# Tuning a nanobody against a bacterial PIN domain

An aspartate sits on a helix of our target, a bacterial PIN domain-containing protein, offering a negative charge amid several oily side chains. Our binder is a nanobody, numbered sequentially along its chain, as is the target. However plausible they look, all structures and binding effects here are computed, not measured.

Target: MILVDTNIIIDFWKQPSEKYKKVFMNEDIAICGIVIAELIHGAKTEKEIKKIIEALDCFTFLNISEKDWFEIGKLLNKLKNKGLNFPFQDGVLSYLAIKNNFAIWTNDKHFDLIQKNIQKLKIYKID

Starting nanobody: QVQLVESGGGLVQAGGSLRLSCAASGSDDNPNVMGWYRQAPGKQRELVAAIGRLGTTKYADSVKGRFTISRDNAKNTVYLQMNSLKPGDTAVYYCNLGRNFNSLRDAYWGQGTQVTVSS

Here is the predicted structure of the unmutated complex.
Amino acid sequence: MILVDTNIIIDFWKQPSEKYKKVFMNEDIAICGIVIAELIHGAKTEKEIKKIIEALDCFTFLNISEKDWFEIGKLLNKLKNKGLNFPFQDGVLSYLAIKNNFAIWTNDKHFDLIQKNIQKLKIYKID
Amino acid sequence: QVQLVESGGGLVQAGGSLRLSCAASGSDDNPNVMGWYRQAPGKQRELVAAIGRLGTTKYADSVKGRFTISRDNAKNTVYLQMNSLKPGDTAVYYCNLGRNFNSLRDAYWGQGTQVTVSS
Repeated sequence: MILVDTNIIIDFWKQPSEKYKKVFMNEDIAICGIVIAELIHGAKTEKEIKKIIEALDCFTFLNISEKDWFEIGKLLNKLKNKGLNFPFQDGVLSYLAIKNNFAIWTNDKHFDLIQKNIQKLKIYKID
Repeated sequence: QVQLVESGGGLVQAGGSLRLSCAASGSDDNPNVMGWYRQAPGKQRELVAAIGRLGTTKYADSVKGRFTISRDNAKNTVYLQMNSLKPGDTAVYYCNLGRNFNSLRDAYWGQGTQVTVSS
């Protein structure tokens, strides 16, 4: 299962490539609430919001419990104590990927640095 | 292990109605897509209707306006209301749980329920 970040979805919607299309069609895709909120926040019209909801309805949704929020905070605190300050959303995605044993699909180089410090993190590499 | 139990099939005259139900048990996850497929003798299994966890629906063109899919997430159950039935709707109807609208990989299937529409 692949946990996708917001920018992968945006990039696909801007310029659908056959590479990305094959992944979305053939792989099981997961999203979390941050991805949903970021996509909806970026919409300009109610019509775009409706299209976003319809597009996301087919993906697996990963819930975040109260215990998960504590663990996300601990993960980010651990990285900060190593001098690594990442955006909050990167900590959420990294935690969910590790917890569920999923690979993160992203073009963001921040996750390569996180992986060096937390080797359990898997990053999906599109060929 | 997920088990799917279909019910509500049977014999009905053309123009009549049936309501199919499919209850899923043994799943820890909320199914992303629940749906109904059908297979007539000598034909390939085809999509009839599917519904996502947020209520997005997809229908085969041949059933639009006549069939309505719905789901009850609390009961983990999908329903197919079939109105204005035609002899061409005669098939075995299968309940399906899938991860998305585009893939049947890792999908769970019921044993099927027969629907027969007489002229």

Each candidate mutates the nanobody and is compared with the parent sequence, the best design so far. The starting nanobody has no reliable pose, so its contacts are unknown.

## T56K

Q: T56K adds positive charge to CDR2. Is predicted binding increased, decreased or unchanged?

A: Decreased. No dependable pose emerges to explain why.

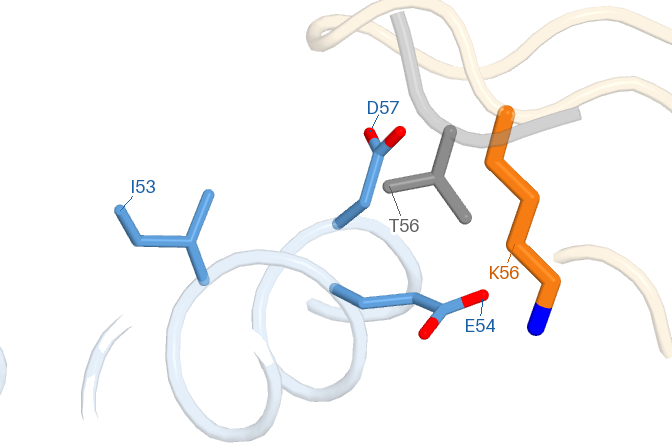
T56K near target Ile53, Glu54 and Asp57, with the old side chain gray, the new orange and target residues blue. In every panel, a dashed line is a polar contact in that particular model; the text counts only contacts that most of the models share.

## N32I and R99S

Q: N32I makes CDR1 oilier, and R99S removes a CDR3 charge. Do they strengthen predicted binding?

A: No, it weakens. The pose stays uncertain, and neither mutation can be singled out.

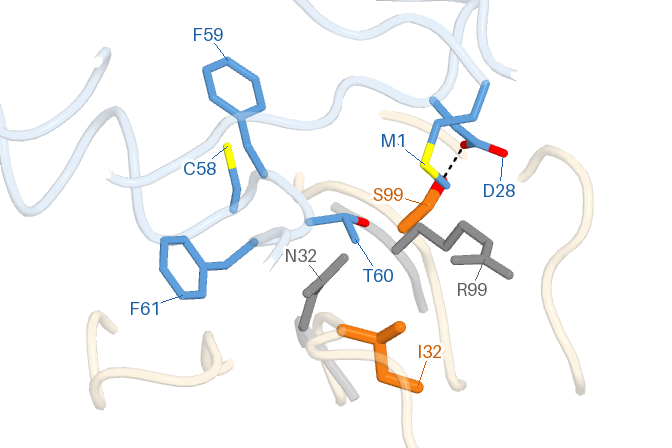
N32I and R99S near target Asp28, Thr60 and Phe61.

## R53E and L54W

Q: These reverse a charge and add a large ring in CDR2. Is that a predicted gain or loss?

A: Seemingly a loss, with no trustworthy contacts to interpret.

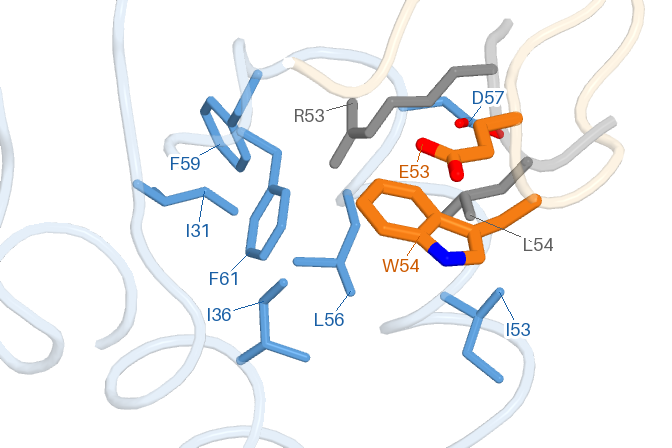
R53E and L54W near target Ile36, Asp57 and Phe61.

## R99S, N102R and S103Y

Q: These relocate CDR3's arginine and add a tyrosine. Is the modelled effect on affinity enhancing, neutral or detrimental?

A: Detrimental. The nanobody remains unsettled, leaving the cause open.

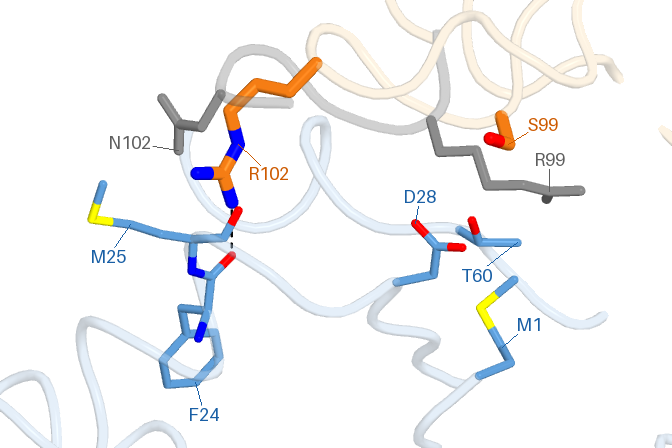
R99S and N102R near target Met25, Asp28 and Thr60.

## L54W

Q: Would you expect L54W alone to help the nanobody engage?

A: No, predicted engagement is about the same. Trp54 does nestle against target Ile36, Leu56, Asp57 and Phe61, with a backbone hydrogen bond to Asp57. This implicates R53E in the earlier loss, perhaps through repulsion from that aspartate.

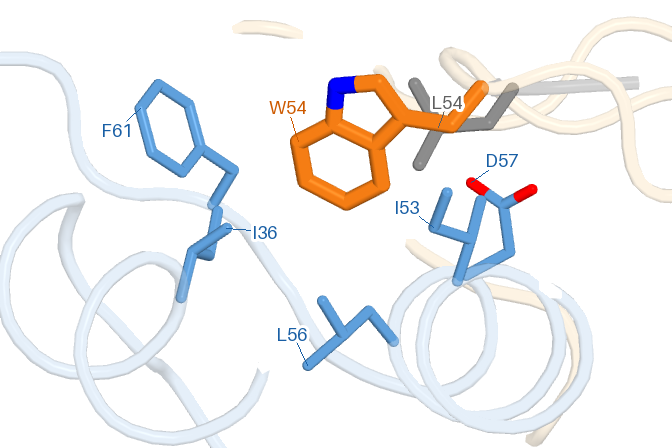
L54W near target Ile36, Leu56, Asp57 and Phe61.

## N30I and R53F

Q: These make polar positions in CDR1 and CDR2 hydrophobic. Is predicted affinity better than the parent sequence's?

A: Yes, and both carry forward. Phe53 lies against target Phe61 and hydrogen-bonds through its backbone to Asp57, while Ile30 grazes target Asn63. Aromatic packing plausibly helps, though neither mutation is isolated.

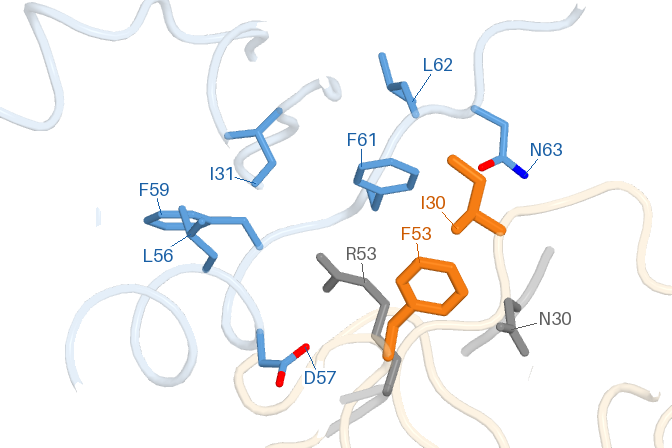
N30I and R53F near target Asp57, Phe61 and Asn63.

## I30V, F53W and F101W

Q: Ile30 grazes target Asn63, Phe53 meets Phe61 and Asp57, and CDR3's Phe101 packs and backbone-bonds with Asp57. Does resizing all three increase or decrease predicted binding?

A: It decreases sharply, and the pose becomes unreliable. The tryptophans may crowd the site.

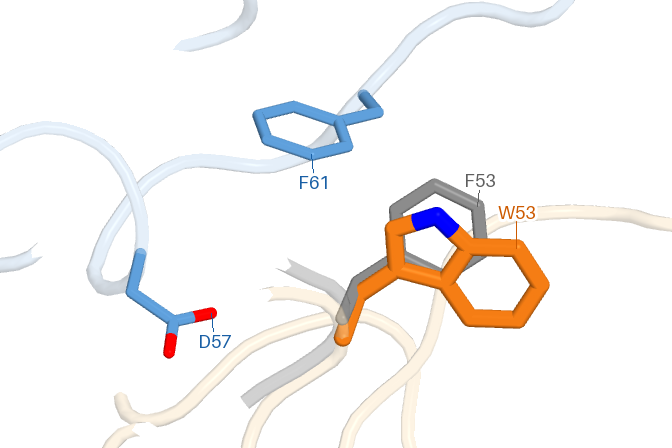
F53W near target Asp57 and Phe61.

## G55A and T56N

Q: CDR2's Gly55 and Thr56 hydrogen-bond to target Asp57, and Thr56 also touches Glu54. Do alanine and asparagine strengthen modelled binding?

A: No, it gets much weaker, with no settled pose. Losing the threonine hydroxyl may disrupt the hold on Asp57, but alanine could contribute.

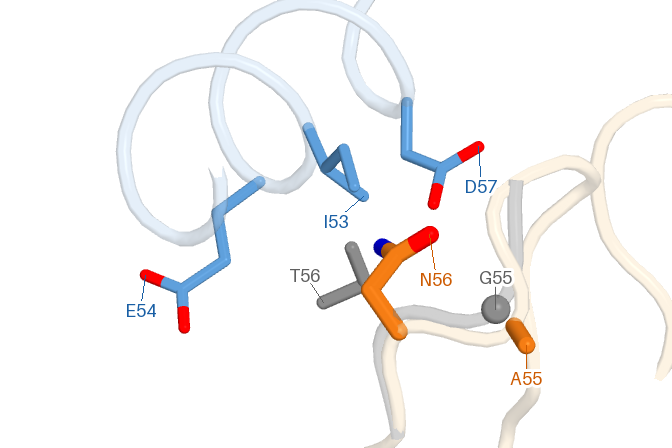
G55A and T56N, overlaid on the earlier pose, near target Glu54 and Asp57.

## N32W and G55E

Q: CDR1's Asn32 rests on target Phe61, and Gly55's backbone bonds to Asp57. Are tryptophan and glutamate a predicted gain or loss?

A: Seemingly a large loss, and the pose dissolves. Glu55 might repel Asp57, or Trp32 might not fit.

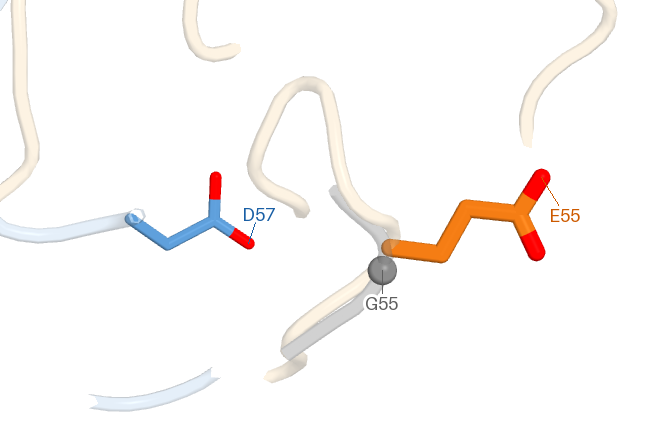
G55E near target Asp57.

## G52R, R99Y and N102D

Q: Gly52 brushes target Asp57, Arg99 skims Met1, Phe59 and Thr60, and Asn102 grazes Cys58. How do these replacements affect computed affinity?

A: They are strongly detrimental, leaving no credible pose. Added bulk or altered charge could be responsible.

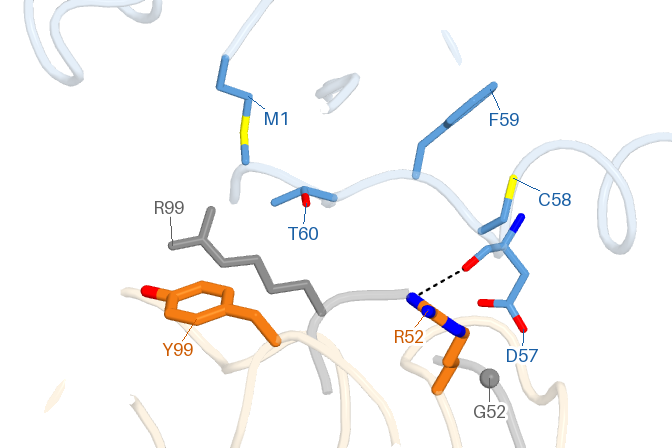
G52R and R99Y near target Met1, Asp57 and Thr60.

## M34F and A107G

Q: Neither CDR1's Met34 nor CDR3's Ala107 touches the target consistently. Would you expect phenylalanine and glycine to help?

A: Yes, they should help, and both join the parent sequence. Neither makes a steady contact, so any benefit is presumably indirect, perhaps through loop shape.

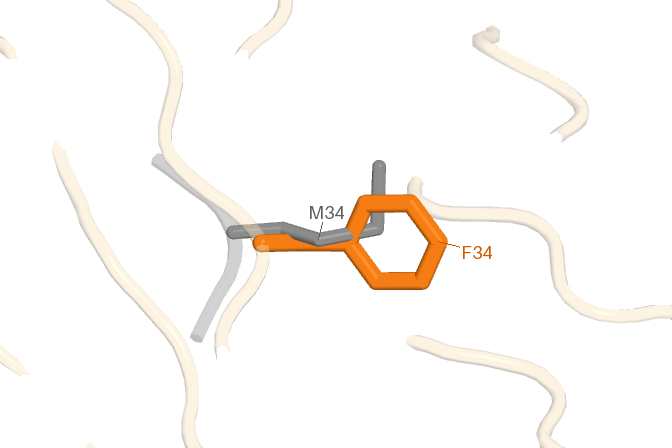
M34F, with no target residue close enough to draw.

## D29P

Q: CDR1's Asp29 has no lasting target contact. Does proline improve predicted affinity?

A: No, it is about equal, so the mutation is set aside. Pro29 brushes target Phe61 and Asn63, while the nanobody's Phe101 loses contact with target Cys58.

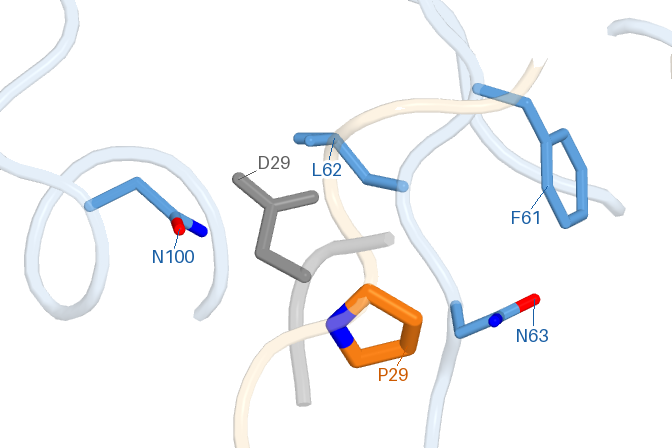
D29P near target Phe61 and Asn63.

## D29P, P31Y and N102R

Q: Asp29 and Pro31 lack steady contacts, and Asn102 only skims target Cys58. Does this trio increase or decrease predicted binding?

A: It increases, and all three are kept. Pro29 forms a backbone-to-backbone hydrogen bond with target Asn63, Arg102 bonds to target Met25's backbone, and Tyr31 makes no steady contact.

Nearby, Asn32 gains a bond to target Asn63, and packing shifts: Leu54, for instance, trades target Phe61 for Ile36. Since D29P alone is neutral, the gain apparently needs at least one companion.

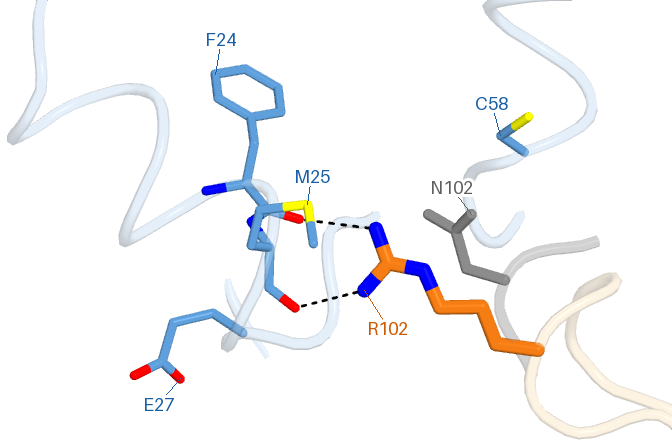
N102R near target Phe24, Met25, Glu27 and Cys58.

## P29I and R99I

Q: Pro29 bonds to target Asn63, and Arg99 now forms a salt bridge with target Asp28. Do two isoleucines strengthen predicted binding?

A: No, it weakens greatly. Ile29 merely brushes the target, and Ile99 leans on target Thr60. The salt bridge and the Asn63 bonds from positions 29 and 32 vanish, which light packing probably cannot offset.

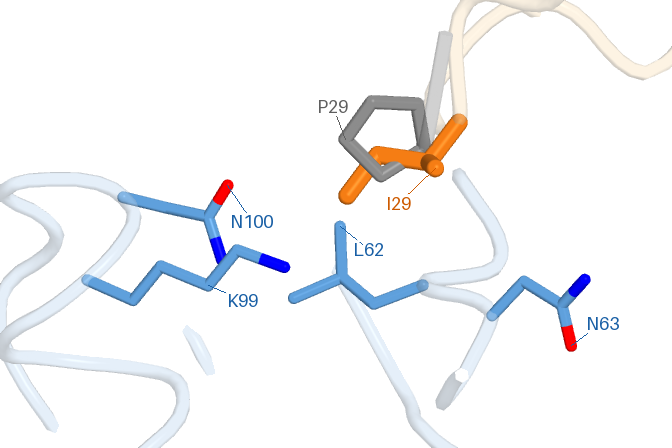
P29I near target Leu62, Asn63 and Asn100.

## R99Y

Q: R99Y changes only the arginine paired with target Asp28. Is it a predicted gain or loss?

A: Seemingly a heavy loss. Tyr99 makes a backbone hydrogen bond to target Thr60 but cannot form the salt bridge, suggesting that the charge pair matters.

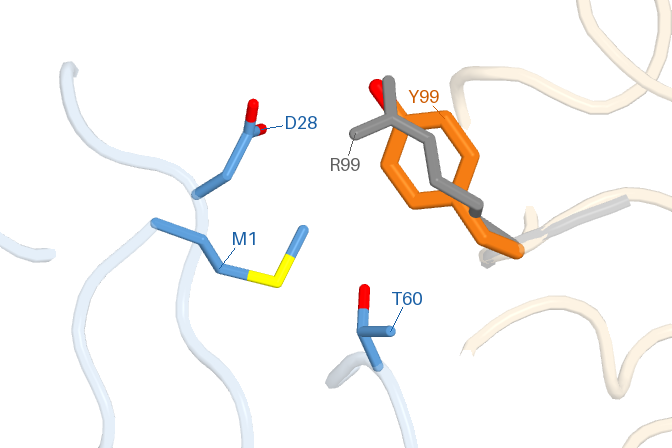
R99Y near target Met1, Asp28 and Thr60.

## G55R and F101L

Q: Gly55 bonds to target Asp57, and Phe101 packs against it. Are arginine and leucine enhancing, neutral or detrimental for modelled affinity?

A: Neutral, so the parent sequence stays. Both contacts survive, and CDR3 adds packing on target Cys58 and Phe59. Position 55 apparently need not be glycine, since its bond uses the backbone.

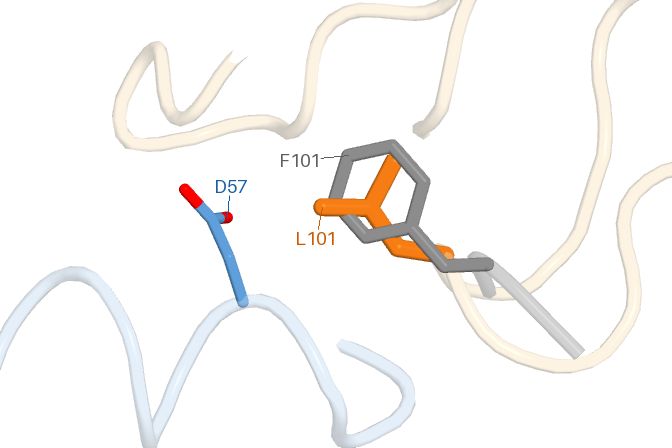
F101L near target Asp57.

## F53L, N100H and R102T

Q: Phe53 meets target Phe61 and Asp57, the nanobody's Asn100 bonds to Thr60, and Arg102 bonds to Met25. Would you expect these replacements to help?

A: No, they should hinder engagement severely. No reliable pose remains, probably because several contacts are disturbed together.

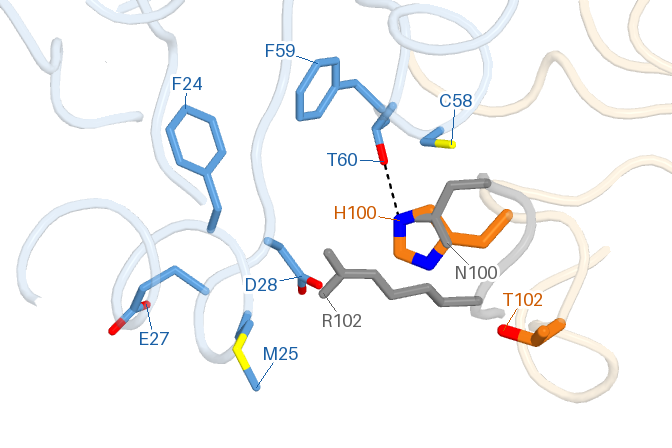
N100H and R102T near target Met25 and Thr60.

## T57G

Q: The nanobody's Thr57, in CDR2, has no steady target contact. Does glycine improve predicted affinity?

A: Yes, and it is kept. Gly57 makes no steady contact either, so contacts leave the gain unexplained. Flexibility might help the neighboring loop residues settle.

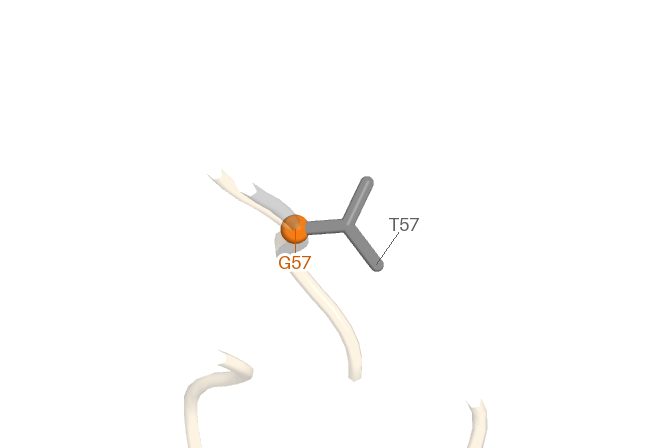
T57G, with no target residue close enough to draw.

## The resulting nanobody

The best design carries D29P, N30I, P31Y, M34F, R53F, T57G, N102R and A107G. It is predicted to be far better than the start, with a moderately confident interface.

Final nanobody: QVQLVESGGGLVQAGGSLRLSCAASGSDPIYNVFGWYRQAPGKQRELVAAIGFLGTGKYADSVKGRFTISRDNAKNTVYLQMNSLKPGDTAVYYCNLGRNFRSLRDGYWGQGTQVTVSS

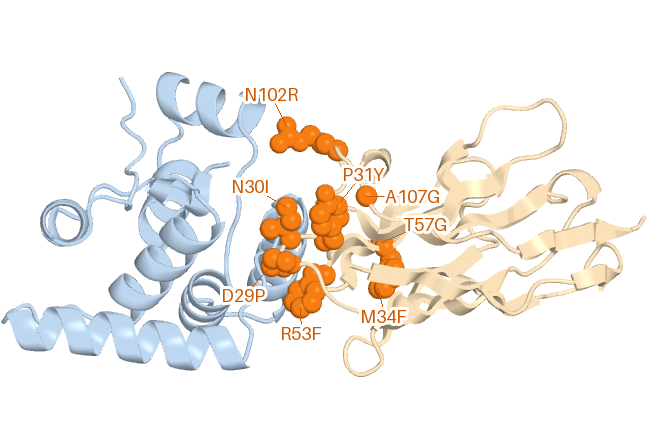
The final complex, with the target pale blue, the nanobody pale orange and mutated side chains as orange spheres.

## What this target wants

The predictions favor a CDR2 wrapped around target Asp57, with backbone hydrogen bonds from positions 53 to 56 and a hydroxyl from Thr56. Hydrophobic side chains cover the adjoining surface: Phe53 on target Phe61, and Leu54 on target Ile36, Ile53 and Leu56.

In CDR1, the favored design has Pro29 and Asn32 bonding to target Asn63, with oily Ile30 against Thr60 and Phe102. In CDR3, Arg99's charge pairs with target Asp28, Asn100 bonds to target Thr60, and long Arg102 reaches target Met25's backbone. Position 101 seems to accept phenylalanine or leucine against Asp57. Off the interface, Gly57 and the Phe34–Gly107 combination are also favored.

The clearest thing to avoid is losing Arg99. The models also argue for caution with replacing Thr56, placing acids near target Asp57, or putting tryptophan at 32, 53 or 101, though most of that evidence comes from combined mutations.